User: The target is Polyketide cyclase, from Pseudomonadota, possibly one domain of the full protein.
Target sequence: MYHSRTISITIDQNWQDIYEAYWRPQDFPKWASGLSRSVLTHDGVRWHAEGPEGTVSIRFTEHNQFGIMDHYVRVNDGPEIYVPLRVIQNGDGAEVQLTLFQQAGMSDVKFLADAEWVEQDLLTLKLLASPDAAV
The starting binder is a nanobody.
Starting sequence: QVQLVESGGGLVQAGGSLRLSCAASGFTLPPIVEAWYRQAPGKEREWVAAISNLLKEKKYADSVKGRFTISRDNAKNTVYLQMNSLKPEDTAVYYCYVYARAEYWGQGTQVTVSA
Structures and binding effects alike are computed, not measured: each verdict rests on how well a structure prediction model rates the interface.

User: Take L54→S/L55→D in the binder's CDR2 as the first candidate. Is it tolerated without loss of predicted affinity?

Model: Numbering runs sequentially along each chain. Both leucines make backbone hydrogen bonds to the target's E116. L54's side chain also lies against E116, E119 and Q120, and L55's against E119. The answer is no: predicted affinity is lost, and the parent stays as it is. The model can't place either new residue reliably, so there are no new contacts to read. A likely reason is that two greasy side chains give way to small or charged ones, with D55 bringing negative charge near E116 and E119. The pair can't be split into separate effects.

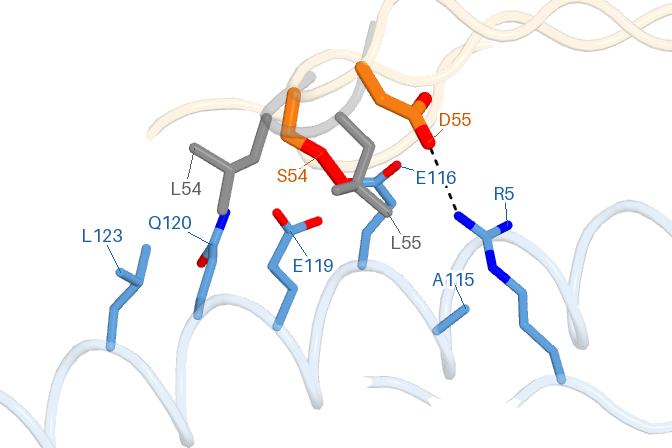
Close-up of L54→S/L55→D, with the old side chains gray, the new ones orange and target residues including E116, E119 and Q120 blue. The close-ups each come from a single predicted structure, whose polar contacts are dashed; the text counts only contacts that most of the models share.

User: What happens to predicted binding when the binder carries L55→P alone?

Model: L55 offers a backbone hydrogen bond to E116 and side-chain contact with E119. Binding probably deteriorates, so L55 stays. P55 has no dependable position in the model. Proline lacks the backbone NH of other residues and is rigid, which may suit this stretch of CDR2 poorly.

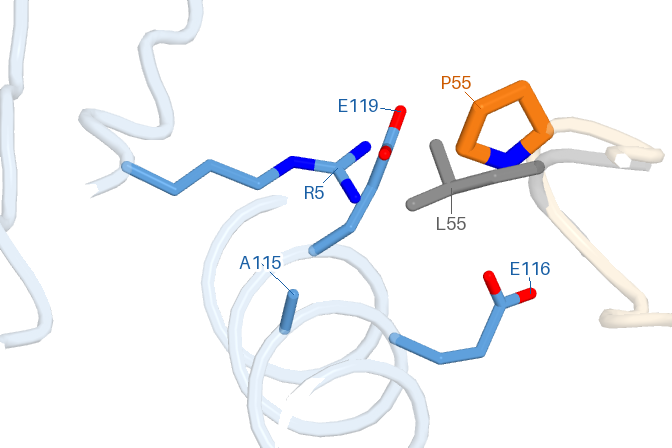
Close-up of L55→P beside the target's R5, A115, E116 and E119.

User: Next is S52→N, also in CDR2. How is the predicted favourability of binding affected?

Model: S52 is a small residue that rests against the target's L112 and hydrogen-bonds to E116. Favourability is expected to go down, and S52 is kept. The model gives no trustworthy placement for N52. Asparagine is polar too, so polarity alone is evidently not enough; its extra size may be the difficulty.

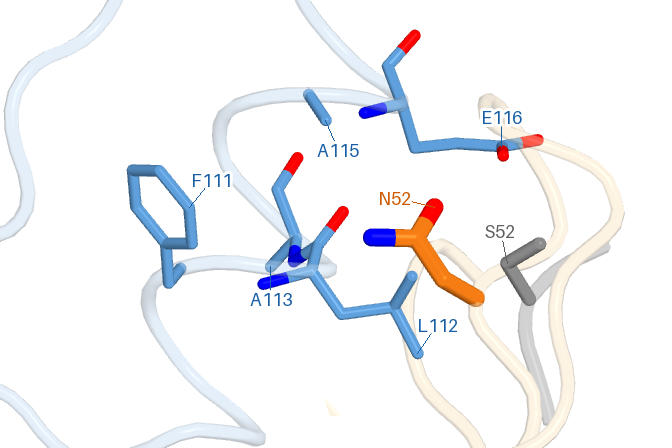
S52→N laid onto the earlier design's pose, near the target's L112, A113 and E116.

User: Now CDR1, with I32→Y. Does that compromise predicted binding relative to the parent?

Model: I32 touches the target's A113, E116 and W117. The change doesn't compromise binding; it is a predicted improvement, and Y32 joins the parent. Y32 stays against E116 and W117, gives up A113 and reaches Q120, while the binder's S52 now also lies against E116. Contacts are traded more than added, so they don't really explain the gain.

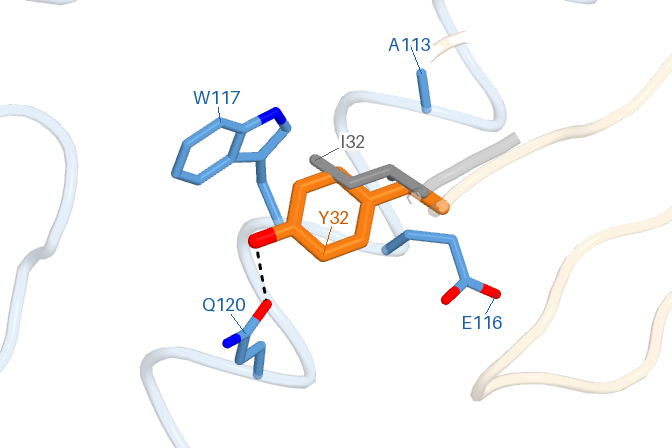
Close-up of I32→Y with the target's A113, E116, W117 and Q120.

User: Briefly, L54→P and predicted binding?

Model: L54 makes a backbone hydrogen bond to E116 and covers E116, E119 and Q120 with its side chain. The change impairs binding, and by a wide margin in the prediction, so the parent keeps L54. P54 can't be positioned with any confidence. As at position 55, a rigid residue without a backbone NH is a plausible culprit.

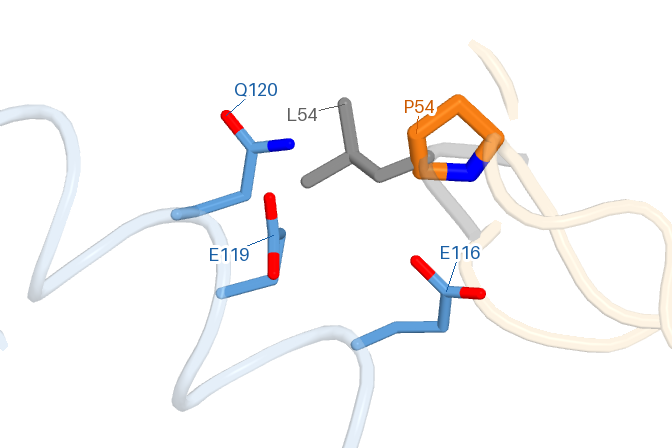
Close-up of L54→P against the target's E116, E119 and Q120.

User: Back to position 32, with Y32→V. Is it tolerated without loss of predicted affinity?

Model: Y32 currently touches E116, W117 and Q120. Yes, it is tolerated, with predicted affinity essentially unchanged. With no gain, the parent keeps Y32. V32 lets go of Q120 but meets A113, E116 and W117, and the binder's W47 picks up contact with D108. This part of the target seems able to accept either an aromatic ring or a small greasy side chain.

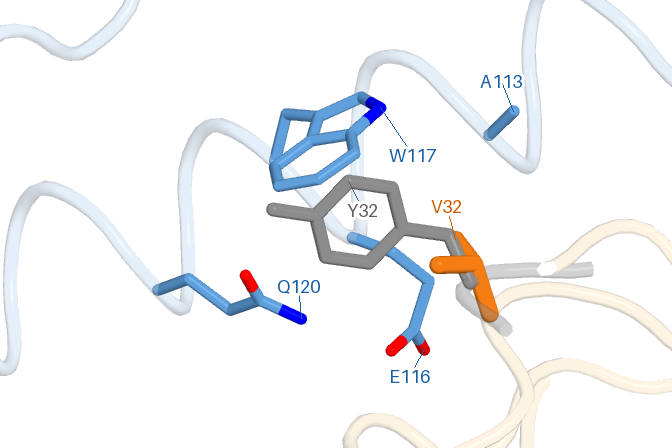
Close-up of Y32→V with the target's A113, E116, W117 and Q120.

User: What would S52→L do to predicted binding of the target?

Model: S52 lies against L112 and E116 and hydrogen-bonds to E116. Binding probably deteriorates, and heavily, so S52 remains. L52 has no reliable placement. Leucine is bulkier than serine and can't offer a side-chain hydrogen bond, and either loss could matter here.

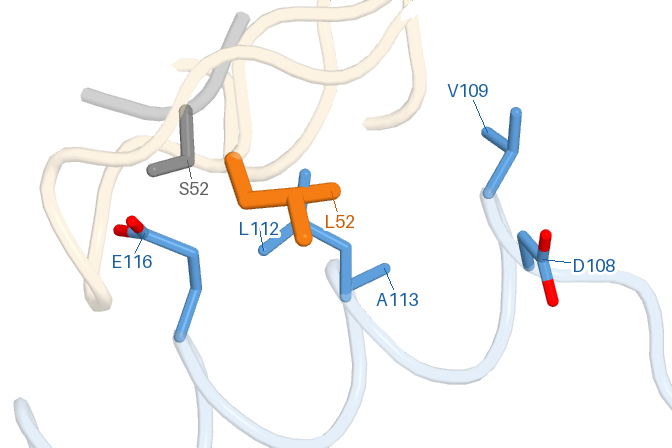
S52→L laid onto the earlier design's pose, near the target's V109, L112 and E116.

User: E57→D, at the far end of CDR2, keeps the charge but shortens the side chain. How does predicted favourability respond?

Model: E57 forms a salt bridge with the target's R5 and touches L112. Favourability goes up, and the predicted gain is large, so D57 enters the parent. D57 keeps both the salt bridge and the L112 contact. Around it, the binder's K59 gains a hydrogen bond to the target's H3 and contact with L112, and W47 meets D108; S52 loses L112 and Y99 loses W117. Perhaps the shorter acid lets the neighbouring residues settle better while still pairing with R5.

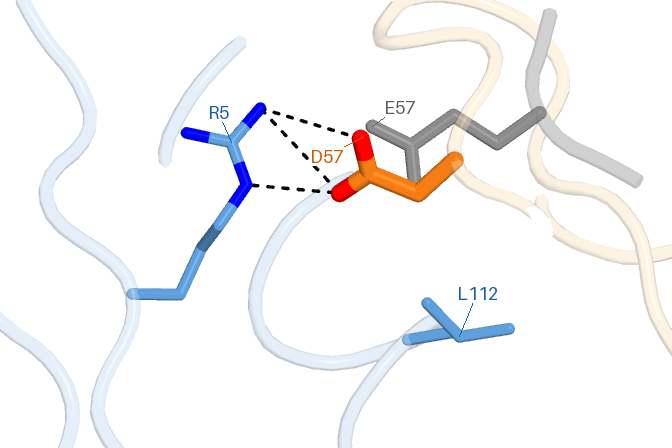
Close-up of E57→D with the target's R5 and L112.

User: And if that acid goes altogether, as in D57→I? Does this compromise predicted binding relative to the parent?

Model: D57 holds the salt bridge to R5 and touches L112. Yes, the change compromises binding badly in the prediction, and D57 stays. I57 still lies against R5 and L112, but the salt bridge is gone, along with K59's hydrogen bond to H3. The likely reason is charge: a greasy side chain can't pair with arginine.

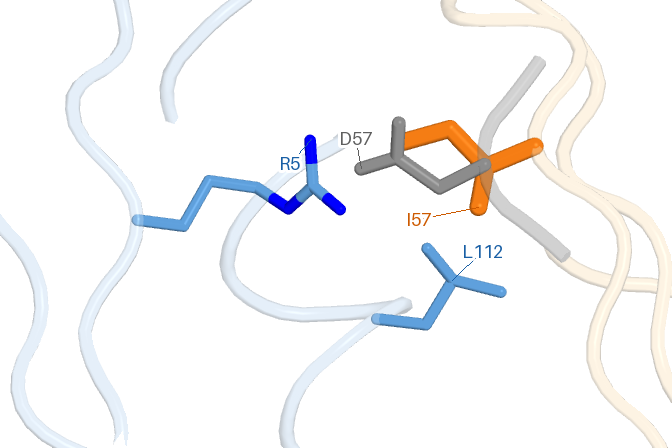
Close-up of D57→I with the target's R5 and L112.

User: Briefly, Y32→W/S52→V and predicted binding?

Model: Y32 touches E116 and W117, while S52 touches E116 and hydrogen-bonds to it. The pair impairs binding severely by prediction, so neither change is kept. W32 adds contact with Q120, and V52 reaches L112 as well as E116 but can't replace serine's side-chain hydrogen bond. Elsewhere L55 gains I7, D57 loses L112 and K59 loses its hydrogen bond to H3. Lost polar contacts may outweigh the added greasy ones, though the two changes can't be judged separately.

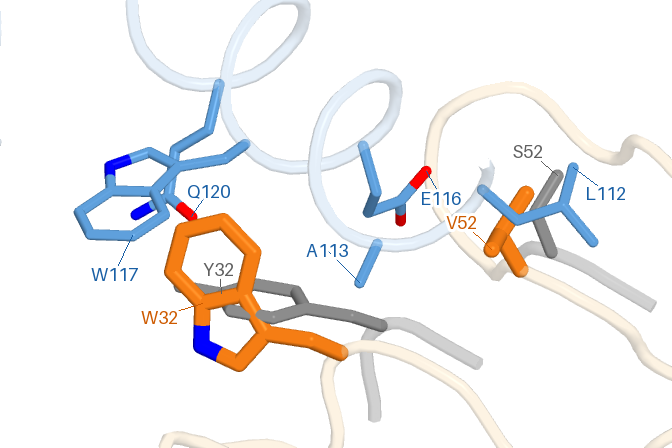
Close-up of Y32→W/S52→V with the target's L112, E116, W117 and Q120.

User: N53 in CDR2 hasn't come up yet. Is N53→V tolerated without loss of predicted affinity?

Model: N53 makes only marginal contact with E116. Yes, it is tolerated, and predicted affinity even improves, so V53 joins the parent. V53 makes a backbone hydrogen bond to E116. In CDR1, P31 gains a backbone hydrogen bond to Q120, and Y32 now touches A113 and Q120. The price is S52's hydrogen bond to E116, K59's to H3, and Y97's contact with V109. The new bond at 53 comes from the backbone, so the contacts don't show what valine's side chain itself contributes.

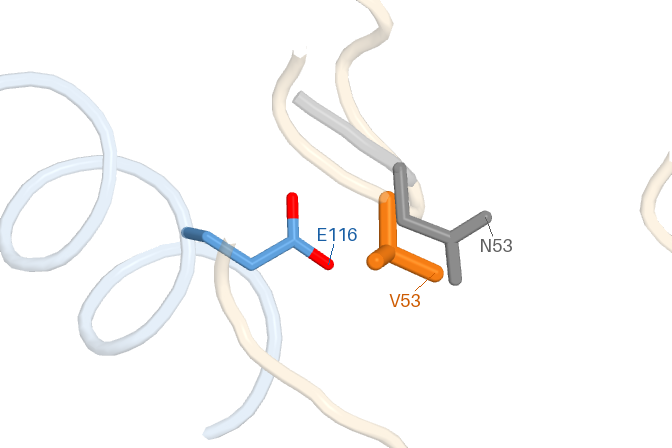
Close-up of N53→V beside the target's E116.

User: What happens to predicted binding when the binder carries S52→Y?

Model: S52 is now left with contact to E116. Binding probably deteriorates sharply, and the parent keeps S52. Y52 can't be placed with confidence. Tyrosine does carry a hydroxyl, as serine does, so its much greater bulk is the likelier problem.

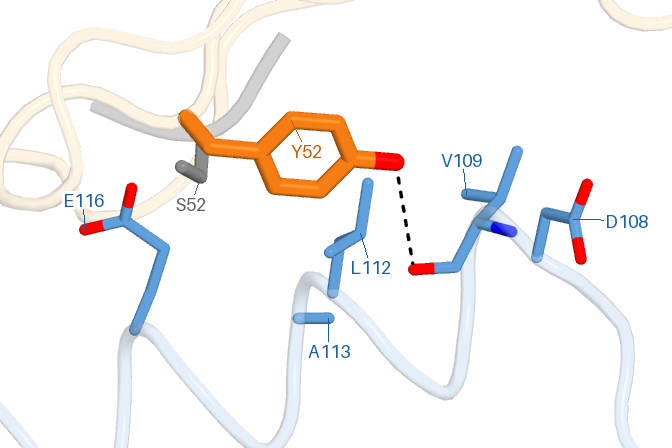
Close-up of S52→Y with the target's V109, L112, A113 and E116.

User: Consider Y32→I/L54→V, one change in CDR1 and one in CDR2. How is predicted favourability affected?

Model: Y32 touches A113, E116, W117 and Q120. L54 covers E116, E119 and Q120 and makes its backbone hydrogen bond to E116. Favourability goes down a long way in the prediction, so both residues stay. I32 loses Q120; V54 keeps the backbone bond and E116 but no longer reaches E119 or Q120. The backbone hydrogen bonds from P31 to Q120 and from V53 to E116 disappear too. R101 gains contact with W117, yet sits near the target's R37, which has the same charge. Smaller side chains covering less of the target fit the drop, but the share of each change is unknown.

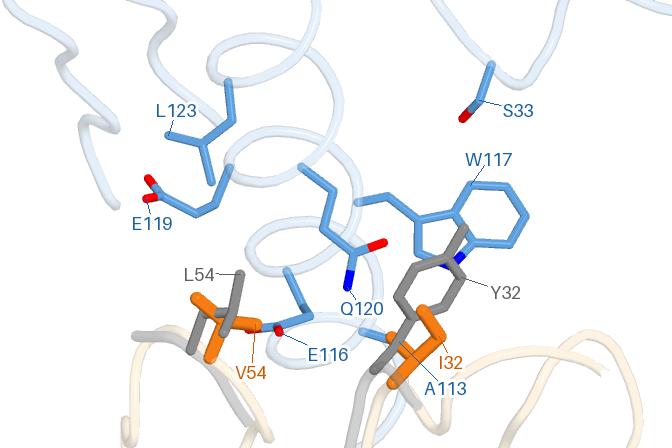
Close-up of Y32→I/L54→V with the target's A113, E116, W117, E119 and Q120.

User: Another pair across the same two loops is Y32→H/S52→T. Does it compromise predicted binding relative to the parent?

Model: Y32 touches A113, E116, W117 and Q120, and S52 touches E116. No, the pair is a predicted improvement, and both changes go into the parent. H32 keeps A113 and W117 and hydrogen-bonds to Q120, while T52 touches L112 as well as E116. In CDR3, Y99 gains a hydrogen bond to E53 and contact with W117 but loses A113; V33 exchanges L112 for V109. Histidine can offer Q120 a polar partner, and threonine adds only a little bulk to serine while keeping a hydroxyl. Which change matters more can't be told.

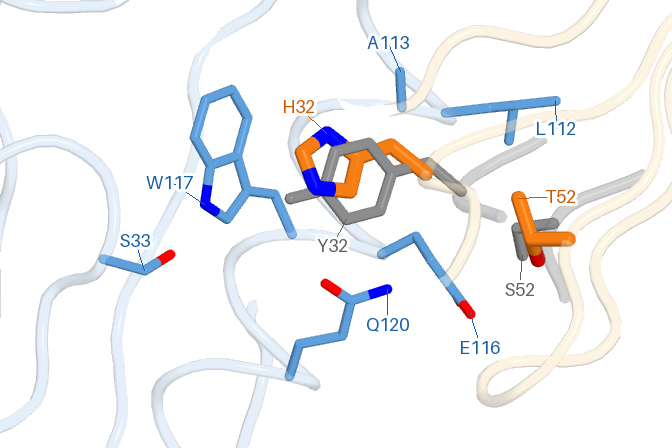
Close-up of Y32→H/S52→T with the target's L112, A113, E116, W117 and Q120.

User: Briefly, P31→Q in CDR1 and predicted binding?

Model: P31 makes a backbone hydrogen bond to Q120. The change impairs binding strongly in the prediction, so P31 stays. Q31 itself touches more, meeting E116, W117 and Q120, but the bond from P31 is lost, P30 loses Q120, and H32 loses A113 and W117. H32's new backbone hydrogen bond to E116 doesn't appear to compensate. The longer polar side chain may be displacing its neighbour.

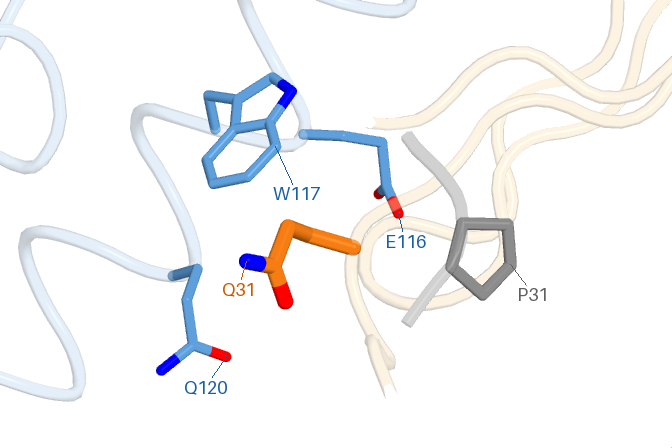
P31→Q with the old binder laid onto the new pose, beside the target's E116, W117 and Q120.

User: Is L55→S/R101→L, which joins CDR2 and CDR3, tolerated without loss of predicted affinity?

Model: L55 covers I7, A115 and E119 and makes a backbone hydrogen bond to E116. R101 hydrogen-bonds to the target's S33 and touches S33 and W117. No, much of the predicted affinity is lost, and the parent keeps both residues. S55 retains the backbone bond and adds a side-chain one to E116, but loses all three greasy contacts of L55. L101 touches the target's P52 and W117 and loses S33. H32 also loses its hydrogen bond to Q120. Serine is too small to cover what leucine covered, and leucine can't hydrogen-bond as arginine does; the pair leaves open which loss costs more.

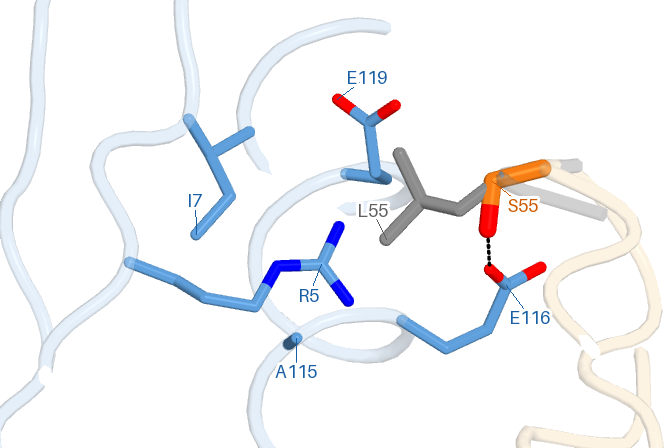
Close-up of the L55→S part of the pair, with the target's I7, A115, E116 and E119.

User: What happens to predicted binding with D57→W, a large aromatic in place of the acid?

Model: D57 has its salt bridge with R5 and its contact with L112. Binding probably deteriorates greatly, and D57 is kept. W57 spreads over R5, I7 and A115, but the salt bridge and L112 are gone, and L55 is no longer against I7. Extra surface contact evidently doesn't make up for the missing negative charge.

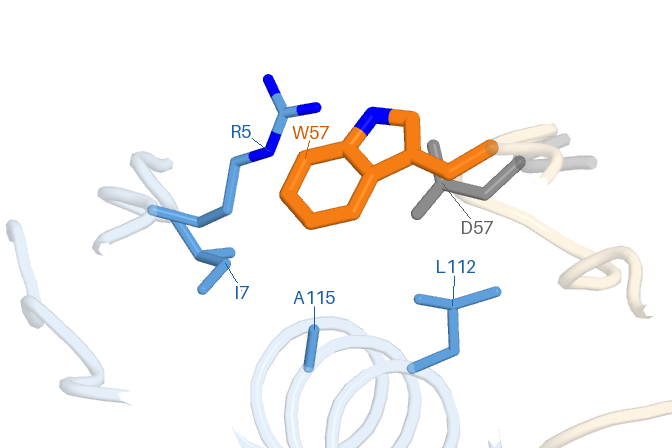
Close-up of D57→W with the target's R5, I7, L112 and A115.

User: Then P31→N, shorter than glutamine. How is predicted favourability affected?

Model: P31 contributes its backbone hydrogen bond to Q120. Favourability goes down, plainly though less drastically than with glutamine, and P31 stays. N31 meets E116, W117 and Q120, but H32 loses A113, W117 and its hydrogen bond to Q120. T52 gains a hydrogen bond to E116, V33 gains L112 and Y99 gains A113, without rescuing the result. Again, a polar side chain at 31 seems to win contacts at the expense of H32.

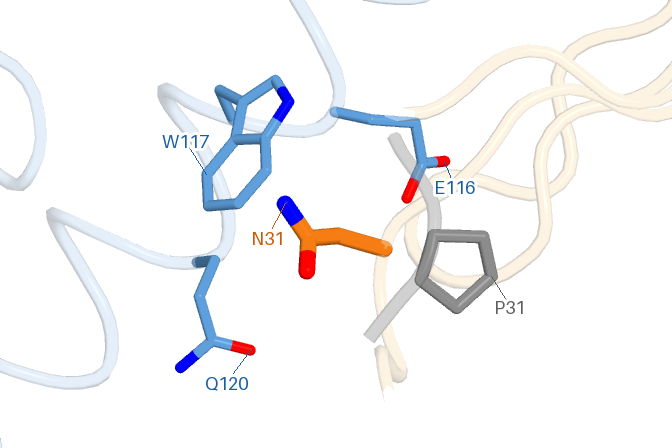
Close-up of P31→N beside the target's E116, W117 and Q120.

User: Which design stands as the best after all this?

Model: The parent carrying H32, T52, V53 and D57, which is predicted to bind far better than the start.
Final sequence: QVQLVESGGGLVQAGGSLRLSCAASGFTLPPHVEAWYRQAPGKEREWVAAITVLLKDKKYADSVKGRFTISRDNAKNTVYLQMNSLKPEDTAVYYCYVYARAEYWGQGTQVTVSA

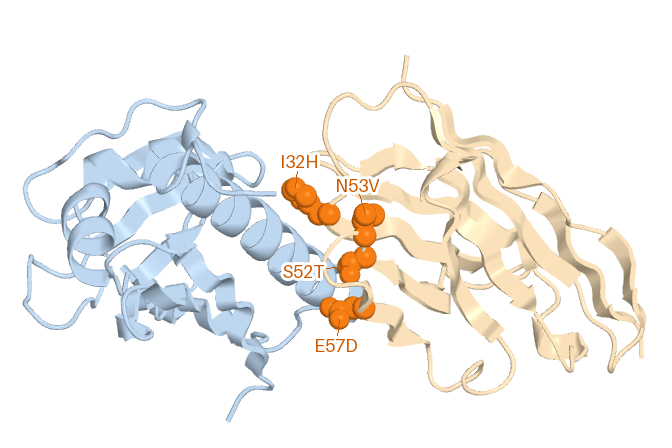
The whole final complex, target pale blue and binder pale orange, with the changed side chains at 32, 52, 53 and 57 as orange spheres.

User: So what does this target want from a binder?

Model: The predictions favor a short acid at 57, facing R5. Aspartate does far better than glutamate, while isoleucine and tryptophan, which lack the charge, both fail badly despite touching R5.

Position 52, facing L112 and E116, wants something small with a hydroxyl. Serine works, and threonine does well alongside H32. Asparagine, leucine and tyrosine all lose ground on their own, and valine does so in a pair.

At 54 and 55 the predictions favor leucines, which cover E116, E119 and Q120 from one position and I7, A115 and E119 from the other while their backbones bond to E116. Proline hurts at either one. Smaller or polar replacements also fare poorly, but only in pairs. Between these loop positions, valine at 53 is preferred to asparagine.

In CDR1, proline at 31 is best left alone, since glutamine and asparagine there both disturb H32. Position 32 is more forgiving: tyrosine beats isoleucine, valine matches tyrosine, and histidine belongs to a successful pair, where it bonds to Q120. Tryptophan there has appeared only in a losing pair.

V33, W47, Y99 and R101 complete the modelled interface around V109, A113, W117 and S33. Keeping them is the cautious choice, but the first three are never varied here, and R101 is varied only together with L55. The broad lesson is to keep the charge opposite R5, the greasy cover along the E116 helix and the small residue at 52, and not to trade any of them for sheer contact area.